# Binder mutations along a strand edge of bacterial uridine kinase

An arginine on a β-strand near the C-terminus of bacterial uridine kinase marks this site, offering a positive charge beside a patch of hydrophobic side chains. The binder is a 94-residue miniprotein. All structures and statements about binding here come from computation, and none from measurement.

Target sequence: MLIEGLSARADRLNIAIDGRAAAGKTETAALLASLYGADVIHMDDFFLPKERKTAERLVVPGGNVDSARFYDEVYSHINDGVIGYDVFDCGKQAVTQRVRLERGKILVVEGVYSLLPSLRDRYDIKIFLDTDPVTQRDRIILRGGIRLYERYESEWIPLEERYFALLDPASACDIRIRT

Starting binder: MKKIKIKFDFDISNDDDDDDNEEIIKELKKQFKQFMKEVEELKEEINNNEEPSEEDKEELFKFILIFIIFFIILANFLGRDSLIKFIESFLNDN

Folding the sequences together gives this model.
Amino acid sequence: MLIEGLSARADRLNIAIDGRAAAGKTETAALLASLYGADVIHMDDFFLPKERKTAERLVVPGGNVDSARFYDEVYSHINDGVIGYDVFDCGKQAVTQRVRLERGKILVVEGVYSLLPSLRDRYDIKIFLDTDPVTQRDRIILRGGIRLYERYESEWIPLEERYFALLDPASACDIRIRT
Amino acid sequence: MKKIKIKFDFDISNDDDDDDNEEIIKELKKQFKQFMKEVEELKEEINNNEEPSEEDKEELFKFILIFIIFFIILANFLGRDSLIKFIESFLNDN
């Protein structure tokens, strides 16, 4: 079964990169795209619109991500030759495009929530990138200023920390790096 | 053959000082030597098994592949100077 599964996908490798904000997930995905021609899918394209981020949903770890849409559009088709999905833009609060990806040999899914428990069985390699809180703060401030960090600190980081603590994606990973 | 739970862990954040760069290279060299030792032990288990399965060979290949990706990511975050120092220290220790 394992050998036959590898033979059926011998040309294909699925990689997940989960981890803390500002730990280098996007840079690592870009590295793999540059060196090996990996295709990249970003979990940031699957956040819920504001009107669907109810209090009841946000108490669920990962509840701010449309994981059902990610599953239906990407994850269930991850070993198909073609993957079609909508891109939700949080800044515009709208779907801004539809992607039709003819995936190659290497596919990377990167972003916080990539390794929600229902999303752990179809990746060949699972990576967790971590950083300490002080380095994280400094990198976020450098990227977008103190006001951006204040929003991370008050809103997004607490949600992500619940996910890390309650669902422990790092324990599912083959590679763990603190940057 | 025992199932291998593959985990490679590394902490680059210890590098706040120039002296910590040497500690990072020492730790990287230690992990590389441990990886090579584990590969040799797995190869010996496969060779000593009178009927090694294809599953055992695929697990060894996966272990090696995961380490290669782990090392590439580390090299990217460590930078050119640290990688050169690692290579030099490895060659000098032979």

In the starting model, binder residues 8 to 13 run along the target's Asp174 to Arg178, joined by backbone hydrogen bonds, and binder Asp9 forms a salt bridge with that arginine, Arg176. The binder's third helix lies across target residues that include Ile125, Ile127, Ile175 and Ile177. Each mutant is made from, and compared with, the best design so far.

## 1. Ile73→Leu and Phe77→Ser

Predicted binding is far weaker, and the starting design stays. Binder Ile73 originally rests on target Thr28, Ile127 and Ile177, and Phe77 on Gly24 and Thr179. The mutant cannot be placed reliably on the target. Lost hydrophobic packing is a plausible cause, but the two mutations cannot be separated here.

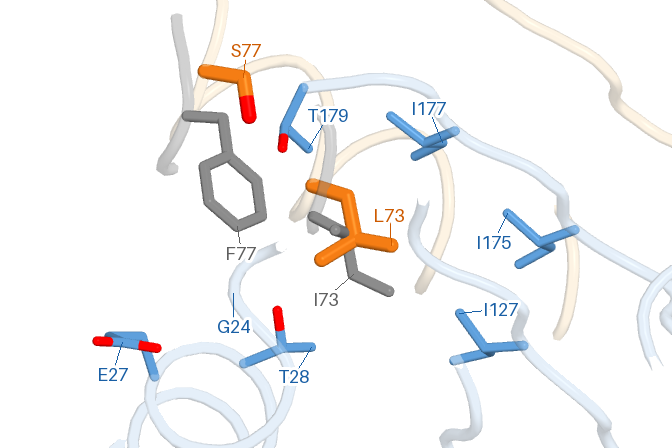
Ile73→Leu and Phe77→Ser near target Gly24, Thr28, Ile127, Ile177 and Thr179, with old side chains gray, new ones orange and target residues blue. Dashes in these pictures mark polar contacts in a single prediction; the text goes by what most predictions agree on, which may be fewer bonds.

## 2. Asp11→Tyr

The calculation strongly disfavors this mutant. Both side chains at this binder strand position lie against target Arg178, but with tyrosine, binder Ser13 loses its backbone hydrogen bond to that arginine. A small acid probably suits the positive neighbor better than a bulky, neutral ring.

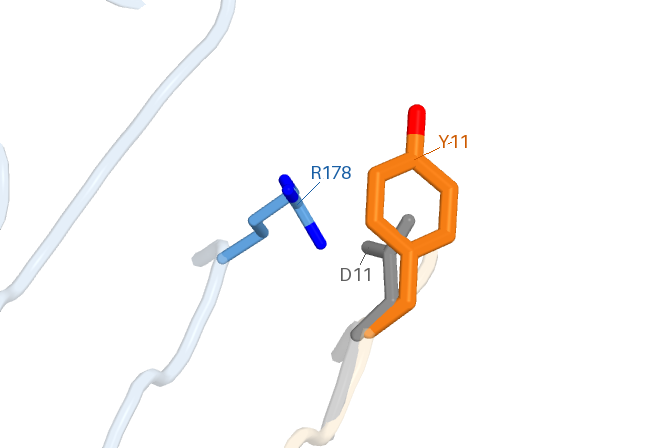
Asp11→Tyr beside target Arg178.

## 3. Phe10→Met

This mutant comes out ahead in the prediction and becomes the best design so far. Methionine keeps the strand's backbone hydrogen bonds to target Arg176 and Arg178, while binder Phe61 gains a contact with target Leu6. The flexible side chain may let the binder settle differently, although the local contacts do not explain the gain.

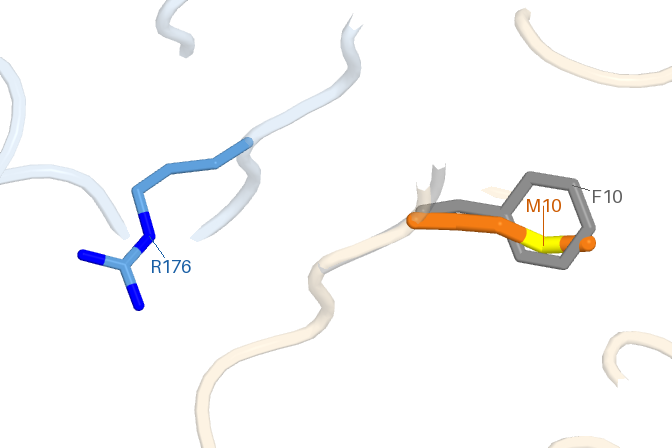
Phe10→Met beside target Arg176.

## 4. Asn76→Leu

Predicted binding is weaker, so Asn76 is kept. On the binder's third helix, it hydrogen-bonds to target Glu27 and touches Leu31. Leucine touches Glu27, Thr28 and Leu31 but cannot make that bond, suggesting that extra nonpolar contact is a poor trade beside a carboxylate.

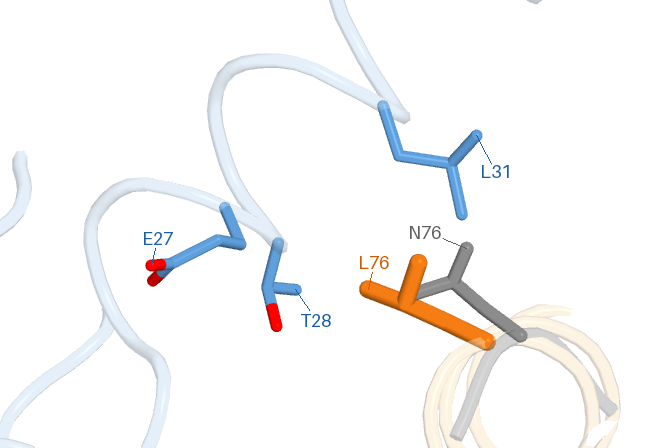
Asn76→Leu with target Glu27, Thr28 and Leu31.

## 5. Asp9→Glu and Ile66→Thr

The pair is predicted to stabilize the complex, and both mutations join Met10 in the best design so far. Binder Glu9 preserves the packing and salt bridge with target Arg176. In the third helix, Thr66 still meets target Ile125 and Ile175 but gives up isoleucine's contact with Asp174, which binder Ile6 now touches. A longer acid or a smaller helix residue could each ease the fit, and neither can be credited alone.

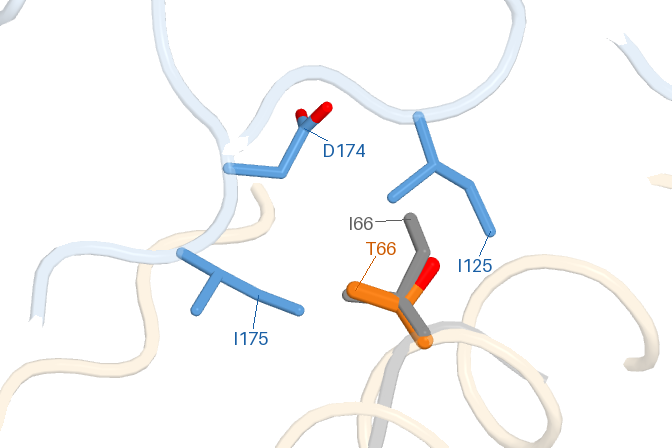
Ile66→Thr with target Ile125, Asp174 and Ile175.

## 6. Ile68→Glu

The prediction is essentially unchanged, and the mutation is not kept. Binder Ile68 only grazes target Leu2 and Tyr36, whereas glutamate lies against Leu2 and hydrogen-bonds to Tyr36. At this margin of the interface, the new bond may only repay the cost of taking a charge partly out of water.

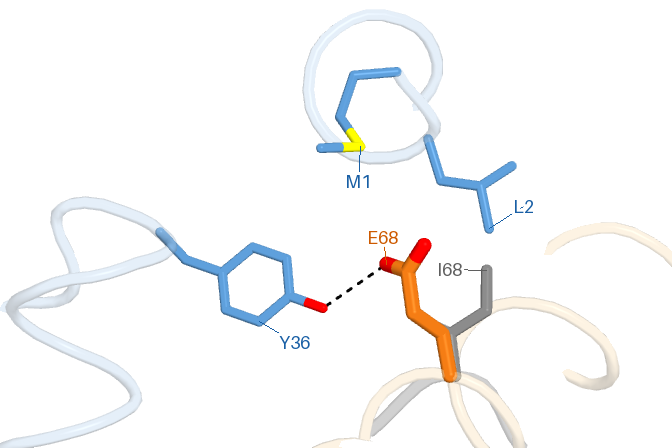
Ile68→Glu near target Met1, Leu2 and Tyr36.

## 7. Ile72→Val

This mutant comes out level with the best design so far, which retains Ile72. That binder helix residue touches target Leu31 and Tyr36, and the shorter valine reaches only Leu31. The packing against Tyr36 appears to contribute little.

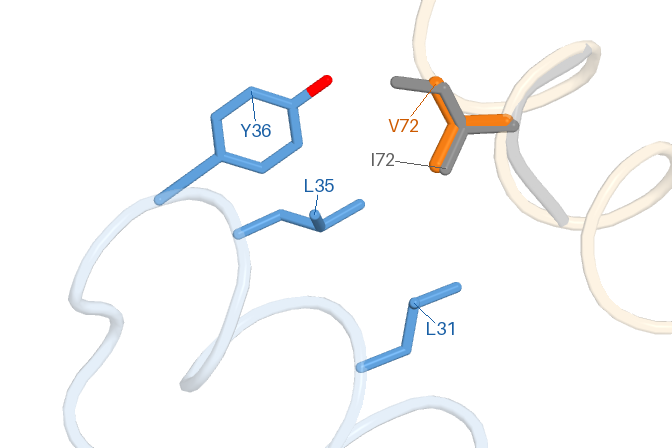
Ile72→Val near target Leu31, Leu35 and Tyr36.

## 8. Ile73→Leu

Made alone, this mutation is predicted to destabilize the complex and is dropped. Leucine meets the same target residues, Thr28, Ile127 and Ile177, but binder Ser13, Ile72 and Phe77 lose contact with target Arg178, Leu31 and Gly24, respectively. Moving a branch in the side chain seems enough to shift the binder. The milder loss than in mutant 1 suggests that Ser77 also mattered there, though the parent designs differ.

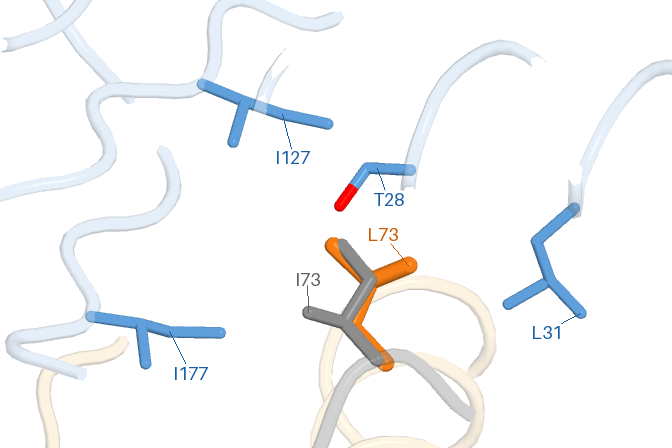
Ile73→Leu among target Thr28, Leu31, Ile127 and Ile177.

## 9. Ile64→Leu

The mutant falls behind in the prediction, and Ile64 stays. Neither side chain at this position in the binder's third helix touches the target consistently, so the contacts offer no explanation. An effect on the binder's own packing is possible.

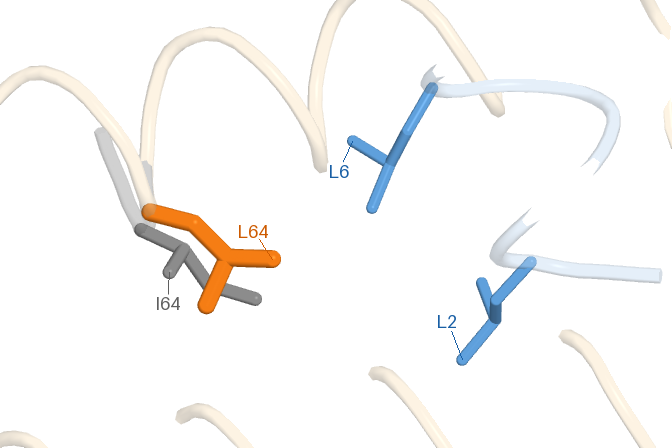
Ile64→Leu with target Leu2 and Leu6.

## 10. Ile72→Asp

Predicted binding is about the same, and isoleucine is retained. Aspartate exchanges the binder's packing on target Leu31 and Tyr36 for contact with Leu35 and a hydrogen bond to Tyr36. Tolerance of both valine and an acid suggests a partly exposed position with loose requirements.

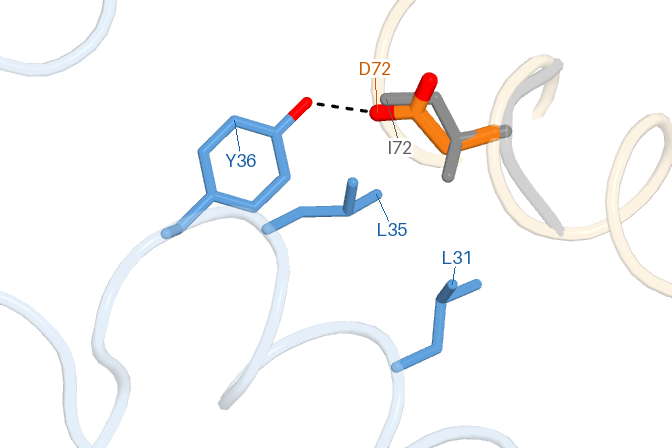
Ile72→Asp near target Leu31, Leu35 and Tyr36.

## 11. Asn76→Leu and Phe90→Val

The calculation disfavors this pair, and neither mutation is kept. Binder Leu76 adds contact with target Glu27 to the existing one with Leu31, while position 90, in the fourth helix, has no lasting target contact before or after. The result agrees with mutant 4, but Asn76 shows no hydrogen bond to Glu27 in this parent, so losing that bond cannot be the whole explanation.

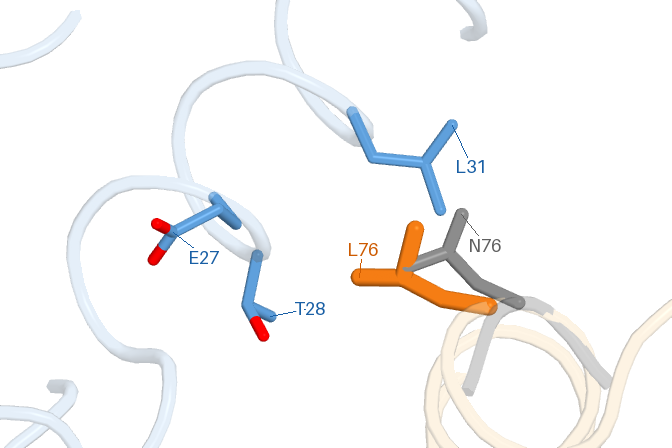
Asn76→Leu beside target Glu27, Thr28 and Leu31.

## 12. Phe61→Gln and Phe70→Val

This mutant comes out far behind in the prediction and is set aside. On the binder's third helix, Gln61 loses phenylalanine's contact with target Leu2, and Val70 keeps Ile175 but no longer reaches Ile177. Binder Ile69 and Ile73 pick up target Ile125 and Leu129, while Ile6 leaves Asp174. These shifts apparently fail to make up for two aromatic rings, whose separate contributions are unknown.

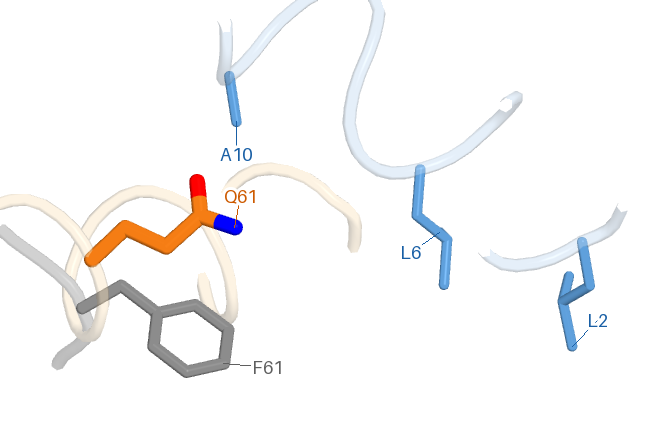
Phe61→Gln near target Leu2, Leu6 and Ala10.

## 13. Asn48→Lys

The calculation is indifferent to this mutation, which is not carried forward. Position 48 lies in the binder's second helix, where neither asparagine nor lysine engages the target. The added charge presumably faces solvent.

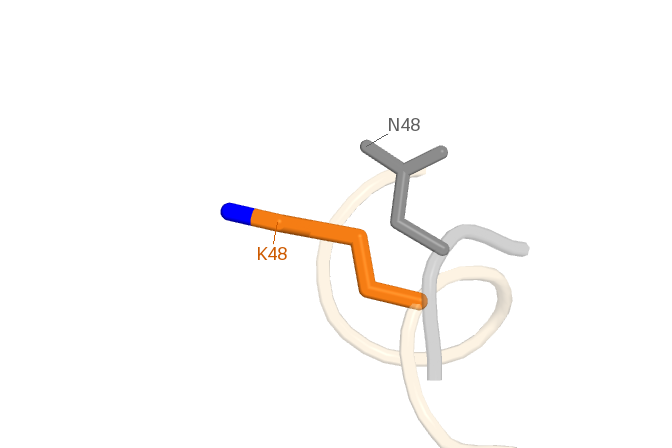
Asn48→Lys, with no target residue near enough to be drawn.

## 14. Phe61→Leu and Phe77→Met

Predicted binding holds roughly steady, and both phenylalanines stay. Binder residue 61 moves from target Leu2 to Arg9. Met77 keeps Thr179 and trades Gly24 for Leu129, while binder Ile73 loses Ile127. Sizable nonpolar side chains thus seem able to replace these rings, at least in combination.

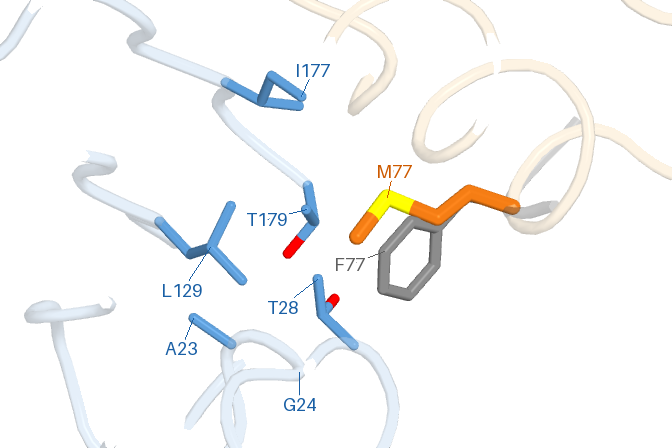
Phe77→Met among target Ala23, Gly24, Thr28, Leu129, Ile177 and Thr179.

## 15. Phe70→Lys and Phe77→Asn

The pair is predicted to destabilize the complex severely and is discarded. Binder Phe70 covers target Ile175 and Ile177, and Phe77 covers Gly24 and Thr179. With both replaced, no dependable bound arrangement emerges. Burying a charge and an amide against this largely nonpolar surface is probably costly, though either mutation could dominate.

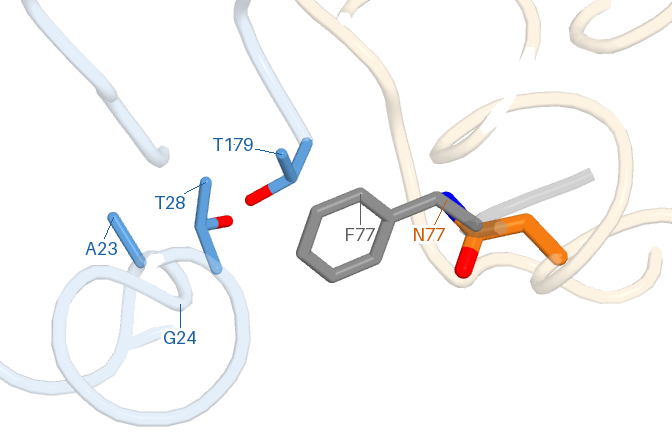
Phe77→Asn near target Ala23, Gly24, Thr28 and Thr179, with the mutant superimposed on the earlier design's pose.

## 16. Asp11→Ser and Ile12→Val

Predicted binding weakens, leaving the best design so far unchanged. Binder Ser11 still touches target Arg178 but carries no charge. Val12, in the loop after the strand, keeps its backbone hydrogen bond to Arg178 yet loses the packing on Ile177, and binder Ser13 slips off Arg178. Either the missing acid, as with Tyr11, or the shorter hydrophobic side chain could be responsible.

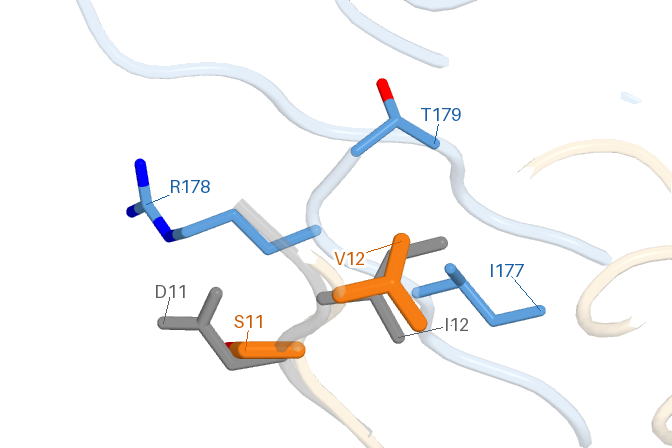
Asp11→Ser and Ile12→Val along target Ile177, Arg178 and Thr179.

## 17. Ile12→Trp and Phe70→Trp

This mutant is heavily disfavored by the calculation and is not kept. Binder Trp12 retains the backbone bond to target Arg178 but loses Ile177, while Trp70 touches Ile175 and Ile177 as phenylalanine does. Binder Ser13 and Phe77 come away from target Arg178 and Gly24. Two large rings around Ile177 may crowd the interface and push its neighbors apart.

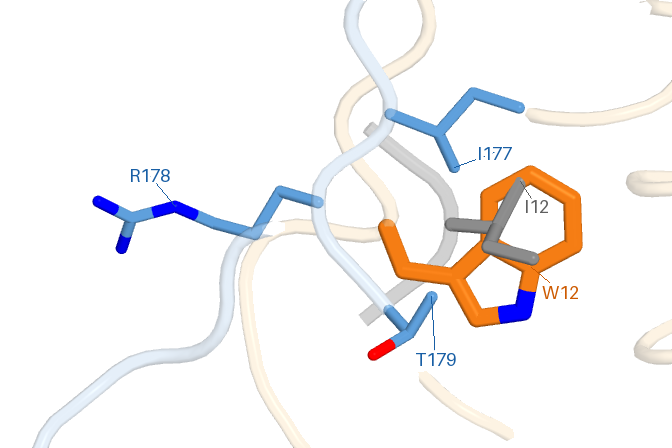
Ile12→Trp by target Ile177, Arg178 and Thr179.

## 18. Lys7→His and Asn76→Lys

The pair comes out behind in the prediction, and neither mutation is adopted. Binder Lys7, in the loop before the strand, puts a positive charge near target Arg176, whereas histidine lies against that arginine and hydrogen-bonds to it. Lys76 touches target Leu31, as asparagine does. The contacts alone would suggest a gain, so a long, charged side chain may be unwelcome at position 76, but this is not tested separately.

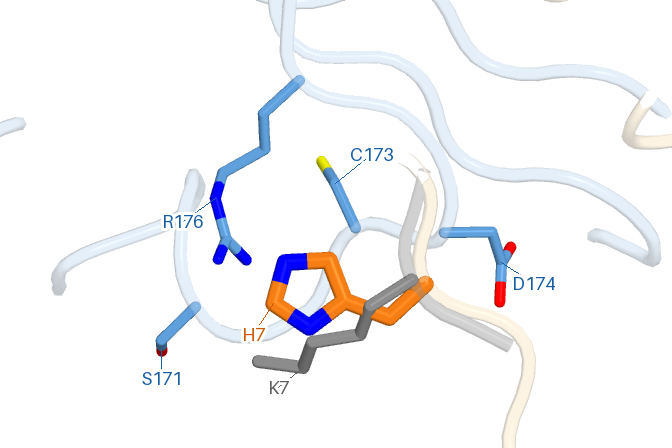
Lys7→His near target Ser171, Cys173, Asp174 and Arg176.

## The resulting design and what the target asks of a binder

The best design overall is mutant 5, carrying Asp9→Glu, Phe10→Met and Ile66→Thr. Its predicted binding is far stronger than that of the starting design, and its interface is modelled with confidence.

Final binder: MKKIKIKFEMDISNDDDDDDNEEIIKELKKQFKQFMKEVEELKEEINNNEEPSEEDKEELFKFILTFIIFFIILANFLGRDSLIKFIESFLNDN

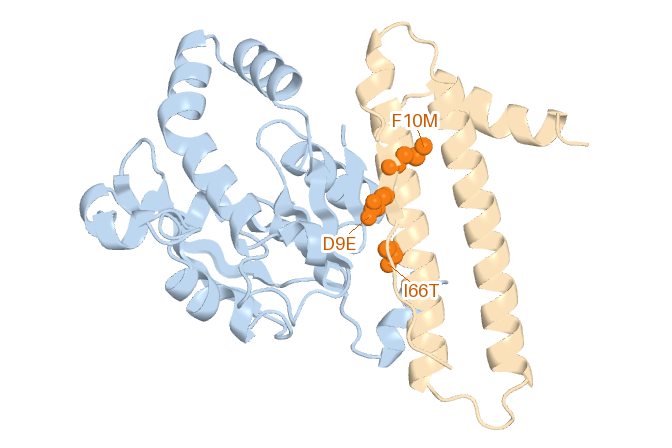
The whole final complex, with the target pale blue, the binder pale orange and side chains that differ from the start as orange spheres.

The predictions favor a binder that pairs with the target's strand through the backbone of residues 8, 10 and 12. They favor methionine over phenylalanine at position 10, and the best design holds acids beside the target's arginines, Glu9 at Arg176 and Asp11 at Arg178.

They also favor closely fitted hydrophobic side chains over target Ile175 and Ile177 and their surroundings: isoleucine at binder positions 12 and 73, phenylalanine at 70, and phenylalanine or perhaps methionine at 77. The evidence for 12, 70 and 77 comes only from paired mutations. Binder Leu65, Ile69 and Leu74 extend this surface but are untested, and threonine is accommodated at 66. Asparagine fares best of the residues tried at 76, while 48, 68 and 72 accept charged replacements without a predicted gain.

The calculations argue against tyrosine at 11, leucine at 64, 73 or 76, paired tryptophans around Ile177, and small or polar replacements for the rings at 70 and 77. On this target, they reward an intact strand pairing and a snug hydrophobic center more than extra hydrogen bonds at the rim.